# Fitting an antibody Fv to an acidic Nocardia carrier domain

The site on this Nocardia carrier domain-containing protein posed a mixed chemical problem. Its helices and loops carried many carboxylates, which are costly to strip of water, interspersed with nonpolar side chains. A binder had to cover the nonpolar surface while leaving the charges either solvated or paired.

Target sequence: MTQSTEIDADIRDAMVDIVAGVLELDAAEISWNGDFREDYDADSLQGIQILAALERRFGIIISPERLPEMVTLASTYALVLEALAEAGGGNGAR

Starting Fv: VH: EVQLQQSGPELVRPGASMKISCKASGYTFTDDYMNWVKQSHGKNLEWIGLISPKKGTKSYNQKFKGKATLTVDKSSSTAYMELLSLTSEDSAVYYCARIEGSSSLASNLDYWGQGTTLTVSS VL: QAVVTQESALTTSPGETVTLTCRSSTGAVTTSYNANWVQEKPDHLFTGLIGGTSNRFPGVPARFSGSLIGDKAALTITGAQTEDEAIYFCALSVPGDPVFGGGTKLTVL

Structure prediction before any mutation:
């Protein structure tokens, strides 16, 4: 279990803006645990667009095989943090 | 002057459903977001969810998915919350509250309705 | 689930400056937590005071100010008045959806 004691607000806000932009929603309209497909009608193309935009914004690589994990803002945030840790060569935090 | 006028108090039996209304005036209803908040005895406030009157988009606190249903009627500038399968745990005061329209999470609850007391008793 | 914590009660006197605080179990509160301060007066009368950490809503008296102090959000009442006796709630975006604190009962004697 990852024990987070602090939200990285810059990462959170940038990710939320990307997701909201692709889904054509305002940031306020997306709840943290809302399901992109069930609650916001996301399709497969939008999922791919979100992944690509996150890679570009954060300078990370996310395997397309991980798209099914991008279900909510919460799960997407966790994935971005994991990818950032991998890109930083395991910066000693783990 | 912004006003949110809620429907009056309700006494209902367990298992029933009920709908609370929130009529907005003094601003353009479709420019902002309507929220619902539960206040349990003992002062605890819980955010239930949000609806965008412009788009019809709904966002729920996970705890209230399946319990609450949010709708709007744009023509009457009225938001509604329906509560389903009522139990004594649902007895509380319920408020509508506005978030001023903004693309930022920084917009917060400014105007509140007067509250609707719901009592669920056998 | 994040826990937002406020003082349960504070007492002040007319003319005094009092500060209410709001902390999160998730870490230091920043502007991105979007602290929202709300006043509850008797008979369930709720009024928003501050949004976005420090932005006073229109019509709110200037004696109310919001800020960050240390690792907490803060509501400061400069020159408290007897009508400021109320319960004050904060809400934080933790991590995204608003979570309310338990409220601070402010007594002005």
């Amino acid at each position: 279990m990852t024990q987070s004691t602090e939200i990285d607000a810059d990462i959170r806000d940038a990710m939320v803006d990307i997701v909201a932009g692709v889904l054509e929603l305002d940031a306020a309209e997306i709840s943290w645990n809302g399901d992109f497909r069930e609650d916001y009608d996301a399709d497969s193309l939008q999922g791919i667009q979100i992944l690509a935009a996150l890679e570009r914004r954060f300078g990370i690589i996310i395997s397309p095989e991980r798209l099914p994990e991008m279900v909510t803002l919460a799960s997407t945030y966790a994935l971005v943090l994991e990818a950032l840790a991998e890109a930083g060569g395991g910066n000693g935090a783990r | 002057e912004v006003q949110l006028q809620q429907s009056g108090p309700e006494l209902v039996r367990p298992g029933a459903s009920m709908k609370i209304s929130c009529k907005a005036s003094g601003y353009t209803f479709t420019d902002d977001y309507m929220n619902w908040v539960k206040q349990s005895h003992g002062k605890n406030l819980e955010w239930i969810g949000l609806i965008s009157p412009k788009k019809g988009t709904k966002s729920y606190n996970q705890k209230f998915k399946g319990k609450a249903t949010l709708t709007v009627d744009k023509s009457s500038s009225t938001a509604y919350m329906e509560l389903l399968s009522l139990t004594s745990e649902d007895s509380a005061v319920y408020y509508c509250a506005r978030i001023e329209g903004s693309s930022s999470l920084a917009s917060n609850l400014d105007y509140w309705g007067q509250g609707t007391t719901l009592t669920v008793s056998s | 689930q994040a826990v937002v914590t406020q003082e349960s009660a504070l007492t002040t006197s007319p003319g005094e400056t009092v500060t209410l605080t709001c902390r999160s179990s998730t870490g230091a509160v920043t502007t991105s937590y979007n602290a929202n301060w709300v006043q509850e007066k008797p008979d369930h009368l709720f009024t928003g005071l501050i949004g976005g950490t420090s932005n006073r809503f229109p019509g709110v008296p200037a004696r109310f100010s919001g800020s960050l102090i240390g690792d907490k959000a803060a509501l400061t009442i400069t020159g408290a008045q007897t009508e400021d006796e109320a319960i004050y709630f904060c809400a934080l975006s933790v991590p995204g959806d608003p979570v309310f604190g338990g409220g601070t009962k402010l007594t002005v004697l």

Residues were numbered sequentially along each chain, not by an antibody scheme. However plausible, all structures and binding effects here were computed, not measured.

In the starting model, the heavy chain met target Asp26 and Glu29, while the light chain lay against target Ile7, Arg12 and Trp32. A script chose the substitutions, making each mutant from the best design so far, the incumbent.

## Mutant 1

Heavy-chain Lys58 to Arg with light-chain Pro95 to Val could be thought of as a predicted upgrade to binding. Pro95 had rested on target Ile7 and Trp32. In a shifted pose, Val95 reached target Arg12, Val16, Ile30, Ser31, Trp32 and Leu73. It also formed a backbone hydrogen bond with Trp32, plausibly using the amide hydrogen that proline lacks. Arg58, like the lysine, only grazed the target, so valine seemed the likelier contributor. Both substitutions were carried forward.

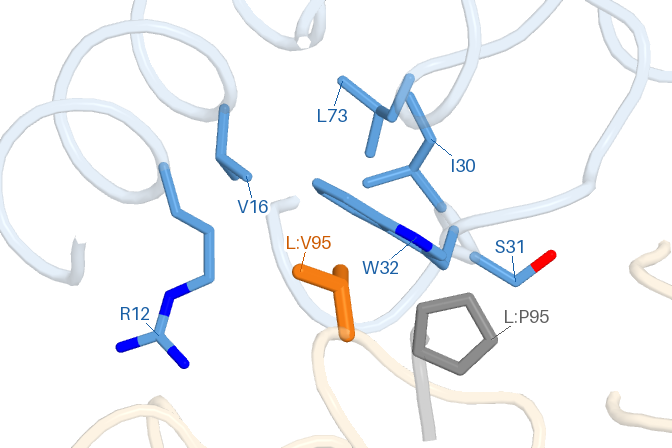
Light-chain Pro95 to Val near target Arg12, Val16, Trp32 and Leu73, with the old binder overlaid on the new pose (old side chain gray, new orange, target blue). Each close-up shows one of several predicted models, with close polar atoms joined by dashes; some don't hold up in repeat predictions, and the text doesn't count them.

## Mutant 2

With heavy-chain Tyr33 to Val and Ser104 to Ile, plus light-chain Val94 to Thr, predicted binding went down. Tyr33 had hydrogen-bonded to target Asp26 and covered Ala28 and Glu29, whereas valine reached only Ala28. Thr94 kept target Ile7 but lost Arg12 and Trp32. New packing by Ile104 against target Asp13, Val16 and Ala27 apparently could not compensate.

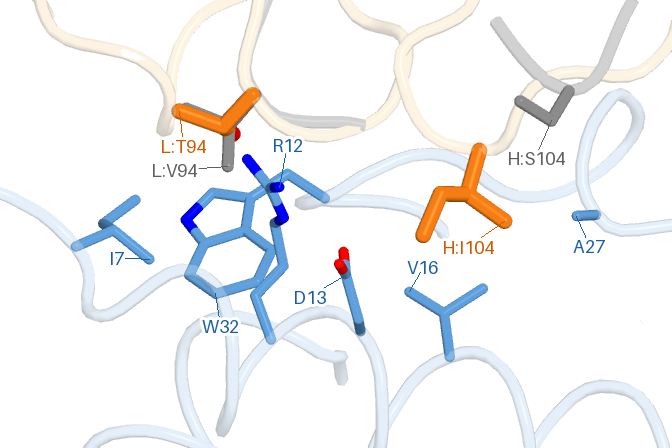
Light-chain Val94 to Thr and heavy-chain Ser104 to Ile, with target Ile7, Arg12, Val16 and Trp32.

## Mutant 3

The mutant carrying heavy-chain Tyr33 to Asp and Leu50 to Ile was modelled as a far worse binder than the incumbent. It could not be placed reliably, so no contacts explained the result. Repulsion was a reasonable guess, since a carboxylate replaced a ring lying against target Asp26 and Glu29.

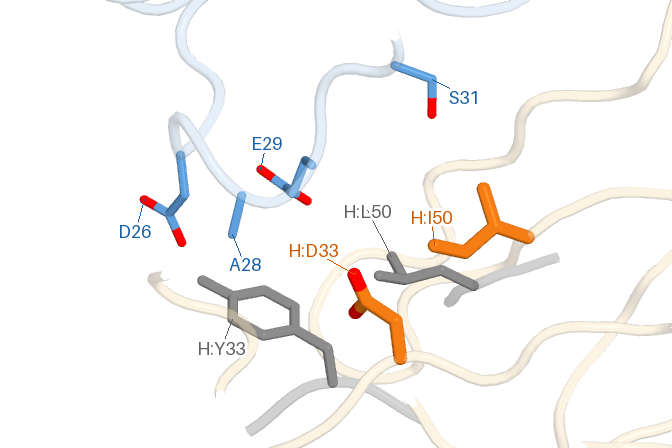
Heavy-chain Tyr33 to Asp and Leu50 to Ile, with target Asp26, Ala28, Glu29 and Ser31.

## Mutant 4

With heavy-chain Tyr33 to Leu, Leu50 to Phe and Arg58 to His, the Fv was expected to bind less tightly. Leu33 lost the hydrogen bond to target Asp26 and merely brushed Ala28. Phe50 added packing against target Glu29 and Ser31, and His58 stayed peripheral. A ring at position 50 seemingly did not replace the one at 33.

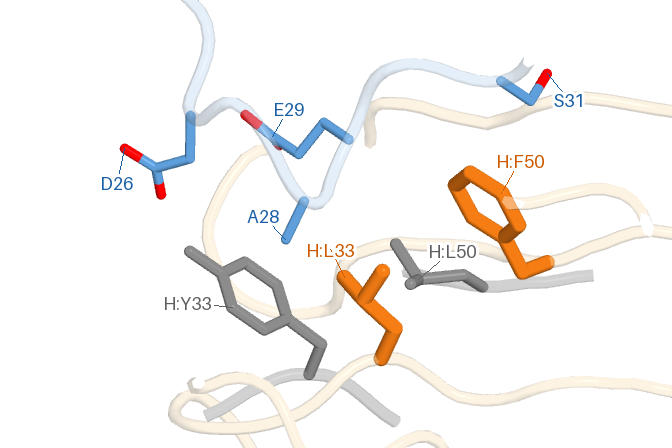
Heavy-chain Tyr33 to Leu and Leu50 to Phe, with target Asp26, Ala28, Glu29 and Ser31.

## Mutant 5

Heavy-chain Tyr33 to Asp with light-chain Val95 to Ile was compared with the incumbent, and its predicted binding was judged far worse. No dependable pose emerged. Sharing Asp33 with mutant 3 made charge repulsion the natural suspect and left the effect of Ile95 unresolved.

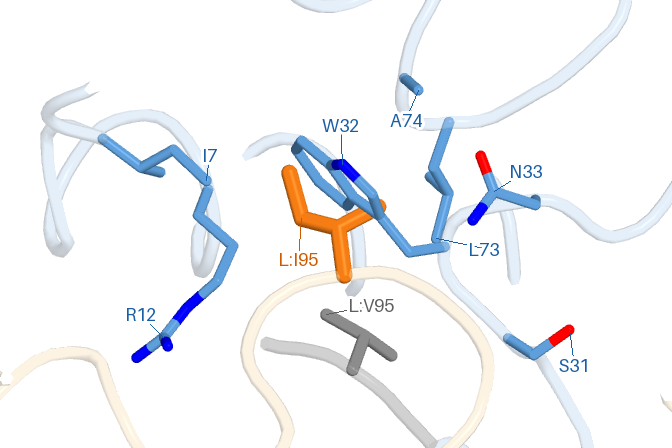
Light-chain Val95 to Ile, overlaid on the incumbent's pose, with target Arg12, Trp32 and Leu73.

## Mutant 6

Heavy-chain Tyr33 to Met with Ser59 to Thr amounted to a predicted downgrade. Methionine preserved packing against target Ala28 and Glu29 but had no hydroxyl to offer Asp26. Thr59 traded a hydrogen bond to target Ser31 for bonds to Tyr40 and the Glu29 backbone, while heavy-chain Ser52 lost its bond to Glu29.

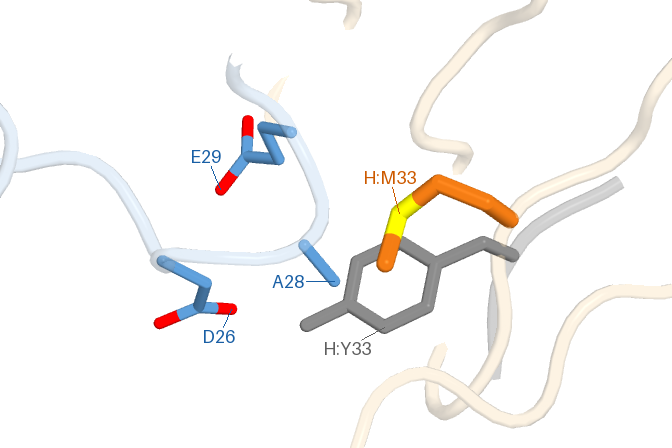
Heavy-chain Tyr33 to Met, with target Asp26, Ala28 and Glu29.

## Mutant 7

After heavy-chain Tyr33 to Phe and light-chain Gly96 to Ala, computed binding fell sharply. Phenylalanine still covered target Ala28 and Glu29 but, lacking the hydroxyl, lost Asp26. Ala96 made little contact, as had glycine, yet neighbouring light-chain Val95 came away from target Arg12, Val16 and Ile30. A disturbed light-chain loop may have compounded the missing hydrogen bond.

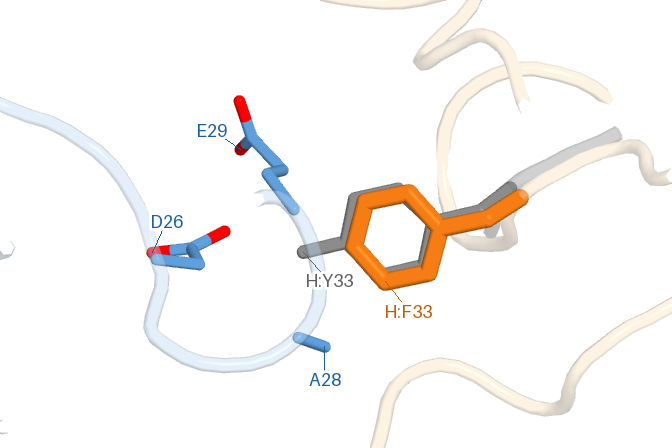
Heavy-chain Tyr33 to Phe, with target Asp26, Ala28 and Glu29.

## Mutant 8

Heavy-chain Thr57 to Ile with light-chain Asp97 to Ile gave a worse predicted binder than the incumbent. Ile57 kept target Glu29 and added Leu25, while Ile97 settled against target Ser31, which the aspartate had only skimmed. These gains did not explain the decline, although nonpolar groups beside polar ones may have carried a desolvation cost.

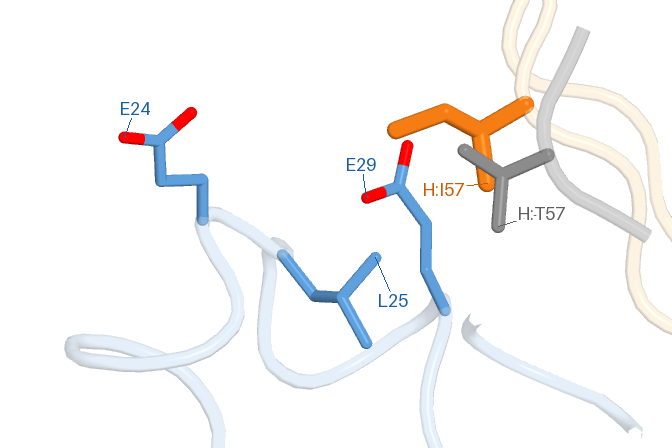
Heavy-chain Thr57 to Ile, with target Glu24, Leu25 and Glu29.

## Mutant 9

With heavy-chain Ser104 to Gln and Leu105 to Tyr, plus light-chain Thr26 to Ala, the Fv was expected to bind more tightly. Leu105 had made no lasting contact. Tyrosine lay across target Arg12, Val16 and Ala27 and hydrogen-bonded to Asp13, its ring and hydroxyl suiting a nonpolar patch with an acidic edge. Gln104 stayed clear of the target, and Ala26 lost a backbone bond to target Thr5. Tyr105 was thus the probable contributor, though not tested alone. All three substitutions entered the incumbent.

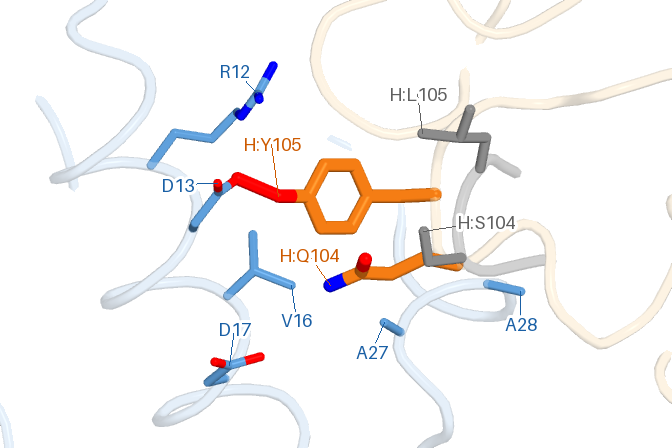
Heavy-chain Leu105 to Tyr and Ser104 to Gln, with target Arg12, Asp13, Val16 and Ala27.

## Mutant 10

Heavy-chain Tyr33 to Trp and Tyr105 to His, with light-chain Gly96 to Lys, were assessed together, and modelled binding was judged far worse. Trp33 lost target Asp26, as did heavy-chain Lys55. The smaller His105 kept the bond to target Asp13 but gave up Arg12, Val16 and Ala27. Lys96 gained a bond to the target Ala28 backbone, apparently too little to offset those losses.

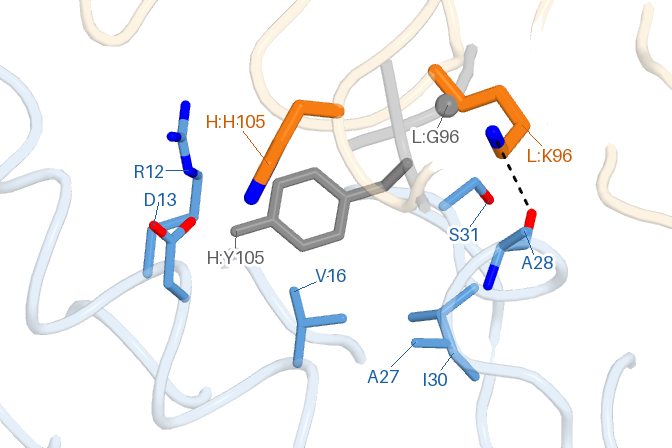
Heavy-chain Tyr105 to His and light-chain Gly96 to Lys, with target Asp13, Val16, Ala28 and Ser31.

## Mutant 11

Heavy-chain Gln104 to Ser with light-chain Val94 to Ser read as a downgrade in predicted binding. Val94 had nestled against target Ile7, Arg12 and Trp32, whereas Ser94 offered only a hydrogen bond to Arg12. Position 104 hardly engaged the target either way, which pointed to the lost nonpolar packing.

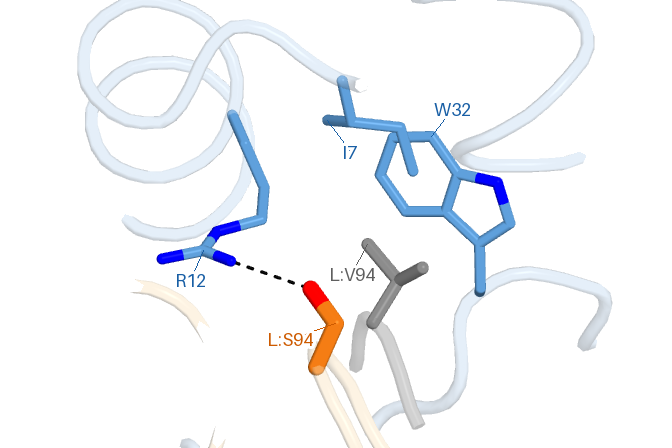
Light-chain Val94 to Ser, with target Ile7, Arg12 and Trp32.

## Mutant 12

With heavy-chain Gln104 to Ile and light-chain Val94 to Thr, computed binding dropped. Ile104 only brushed target Ala27. Thr94 lost target Ile7 and Trp32 and scarcely reached Arg12. Because threonine nearly matches valine in shape, its hydroxyl seemed a poor fit for this patch.

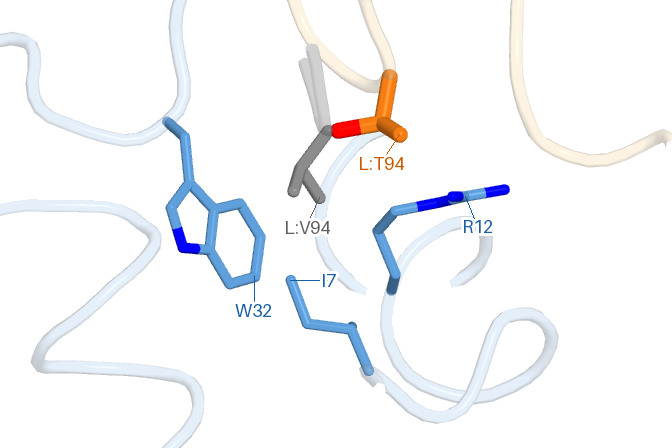
Light-chain Val94 to Thr, with target Ile7, Arg12 and Trp32.

## Mutant 13

Heavy-chain Gln104 to Ile with Ala106 to Gly gave a better predicted binder than the incumbent. The contacts offered no clear reason: position 104 remained off the target, Gly106 just grazed target Ala28, and changes elsewhere were mixed. Glycine may have let CDR-H3 settle more comfortably. Both substitutions were kept, and the presence of Ile104 here strengthened the case against light-chain Thr94 in mutant 12.

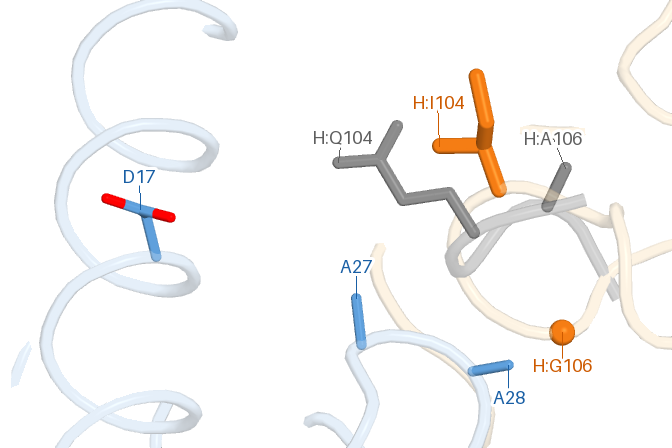
Heavy-chain Gln104 to Ile and Ala106 to Gly, with target Asp17, Ala27 and Ala28.

## Mutant 14

With heavy-chain Leu50 to Pro and light-chain Val94 to Thr, the Fv was expected to bind far less tightly. Thr94 retained target Ile7 but not Arg12 or Trp32. Leu50 had made only marginal contact, but proline may have distorted its strand, since heavy-chain Thr57 and Ser59 both lost contacts with target Glu29.

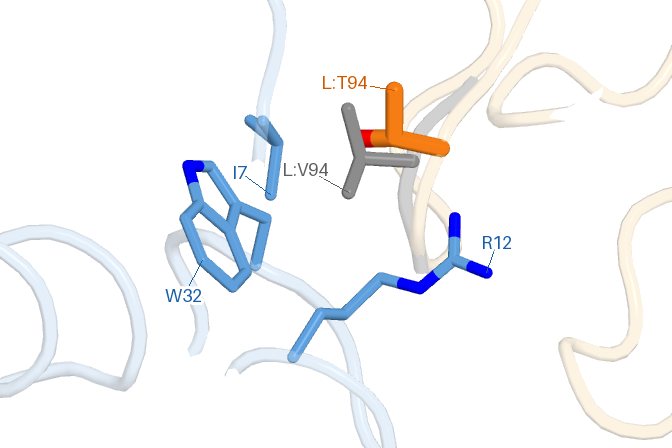
Light-chain Val94 to Thr beside target Ile7, Arg12 and Trp32.

## Mutant 15

Heavy-chain Tyr33 to Val and Glu100 to Lys, with light-chain Val94 to Thr, were weighed against the incumbent, and predicted binding was judged far worse. Val33 lost target Asp26 and Glu29, heavy-chain Lys55 lost its salt bridges to both, and Thr94 lost target Trp32. Despite the acidic surface, Lys100 found no stable partner on the target.

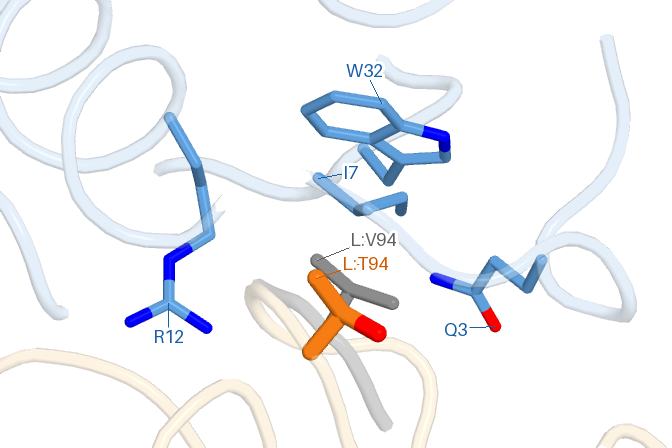
Light-chain Val94 to Thr, with target Gln3, Ile7, Arg12 and Trp32.

## Mutant 16

Heavy-chain Tyr33 to Val with Met34 to Ile counted as a predicted downgrade. Position 34 stayed out of the interface, and Val33 reached only target Ala28. Heavy-chain Lys54 gained a salt bridge to target Asp26, but heavy-chain Lys55 lost both of its own, as in mutants 2 and 15. The tyrosine may have helped hold that charged network in register.

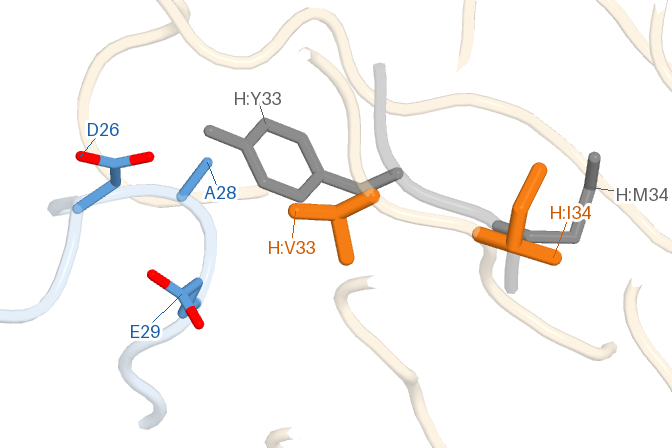
Heavy-chain Tyr33 to Val and Met34 to Ile, with target Asp26, Ala28 and Glu29.

## Mutant 17

After heavy-chain Ser103 to Thr and Gly106 to Pro, plus light-chain Asp97 to Asn, modelled binding fell steeply. Asp97 had hydrogen-bonded to target Asn33 and the Trp32 backbone, and the neutral asparagine lost those bonds. Thr103 stayed marginal, while Pro106 pressed against target Ala28 and probably stiffened its loop. Either the lost bonds or the rigidity could have been responsible.

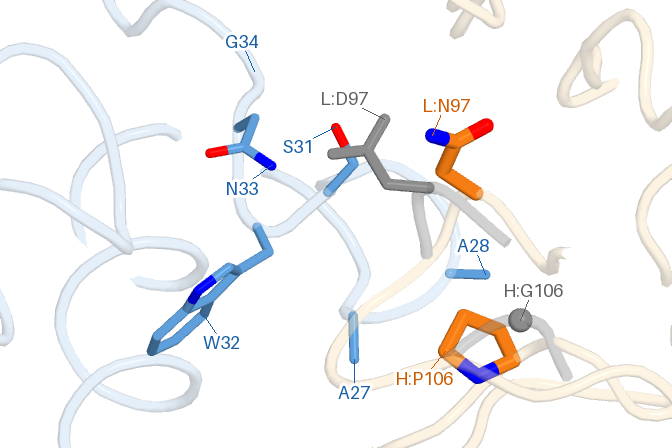
Light-chain Asp97 to Asn and heavy-chain Gly106 to Pro, with target Ala28, Trp32 and Asn33.

## Mutant 18

Heavy-chain Lys55 to Asn and Arg58 to Glu, with light-chain Ala28 to Thr, gave a far worse predicted binder than the incumbent. No trustworthy pose was available to explain it. Lys55 had paired with target Asp26 and Glu29, and Arg58 had sat near target Asp39, so removing one positive charge and reversing another probably spoiled the electrostatic match. Light-chain Ala28 had been peripheral.

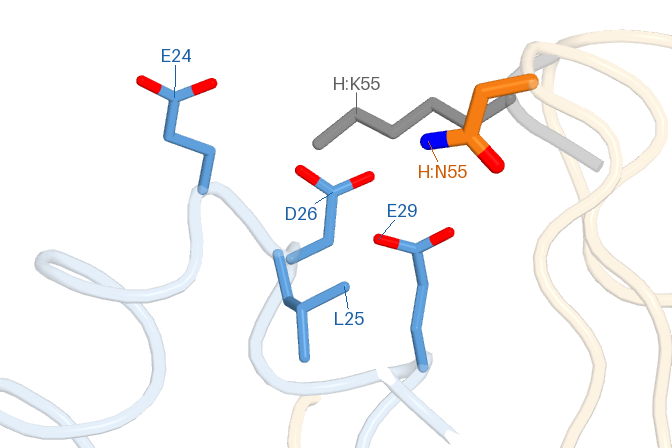
Heavy-chain Lys55 to Asn, overlaid on the incumbent's pose, with target Glu24, Asp26 and Glu29.

## The final design and the target's preferences

Mutant 13 was the overall best, predicted to bind far better than the start, with moderate confidence in its modelled interface. It carried heavy-chain Arg58, Ile104, Tyr105 and Gly106, and light-chain Ala26 and Val95.

Final Fv: VH: EVQLQQSGPELVRPGASMKISCKASGYTFTDDYMNWVKQSHGKNLEWIGLISPKKGTRSYNQKFKGKATLTVDKSSSTAYMELLSLTSEDSAVYYCARIEGSSIYGSNLDYWGQGTTLTVSS VL: QAVVTQESALTTSPGETVTLTCRSSAGAVTTSYNANWVQEKPDHLFTGLIGGTSNRFPGVPARFSGSLIGDKAALTITGAQTEDEAIYFCALSVVGDPVFGGGTKLTVL

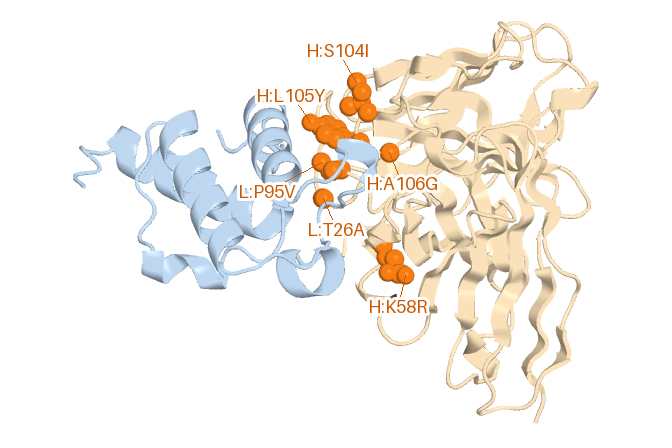
The whole final complex, with the target pale blue, the binder pale orange and side chains differing from the start as orange spheres.

No substitution was tested alone, so the preferences at each position remained inferences. Around target Asp26 and Glu29, the predictions favored hydrogen-bond donors and a well-placed positive charge: heavy-chain Tyr33, Ser52, Thr57, Ser59 and Lys55. Beside target Asp13 and Val16, they favored heavy-chain Tyr105, which both packed and hydrogen-bonded, with a flexible glycine next to it.

Around target Ile7, Trp32 and Leu73, they favored compact nonpolar side chains, light-chain Val94 and Val95, followed by Gly96 and by Asp97 as a hydrogen-bond acceptor for target Asn33.

The predictions argued against replacing heavy-chain Tyr33, even with another aromatic, and against polar residues at light-chain 94. They also disfavored proline at heavy-chain 50 or 106, and new carboxylates at heavy-chain 33 or 58, where these would face the target's own.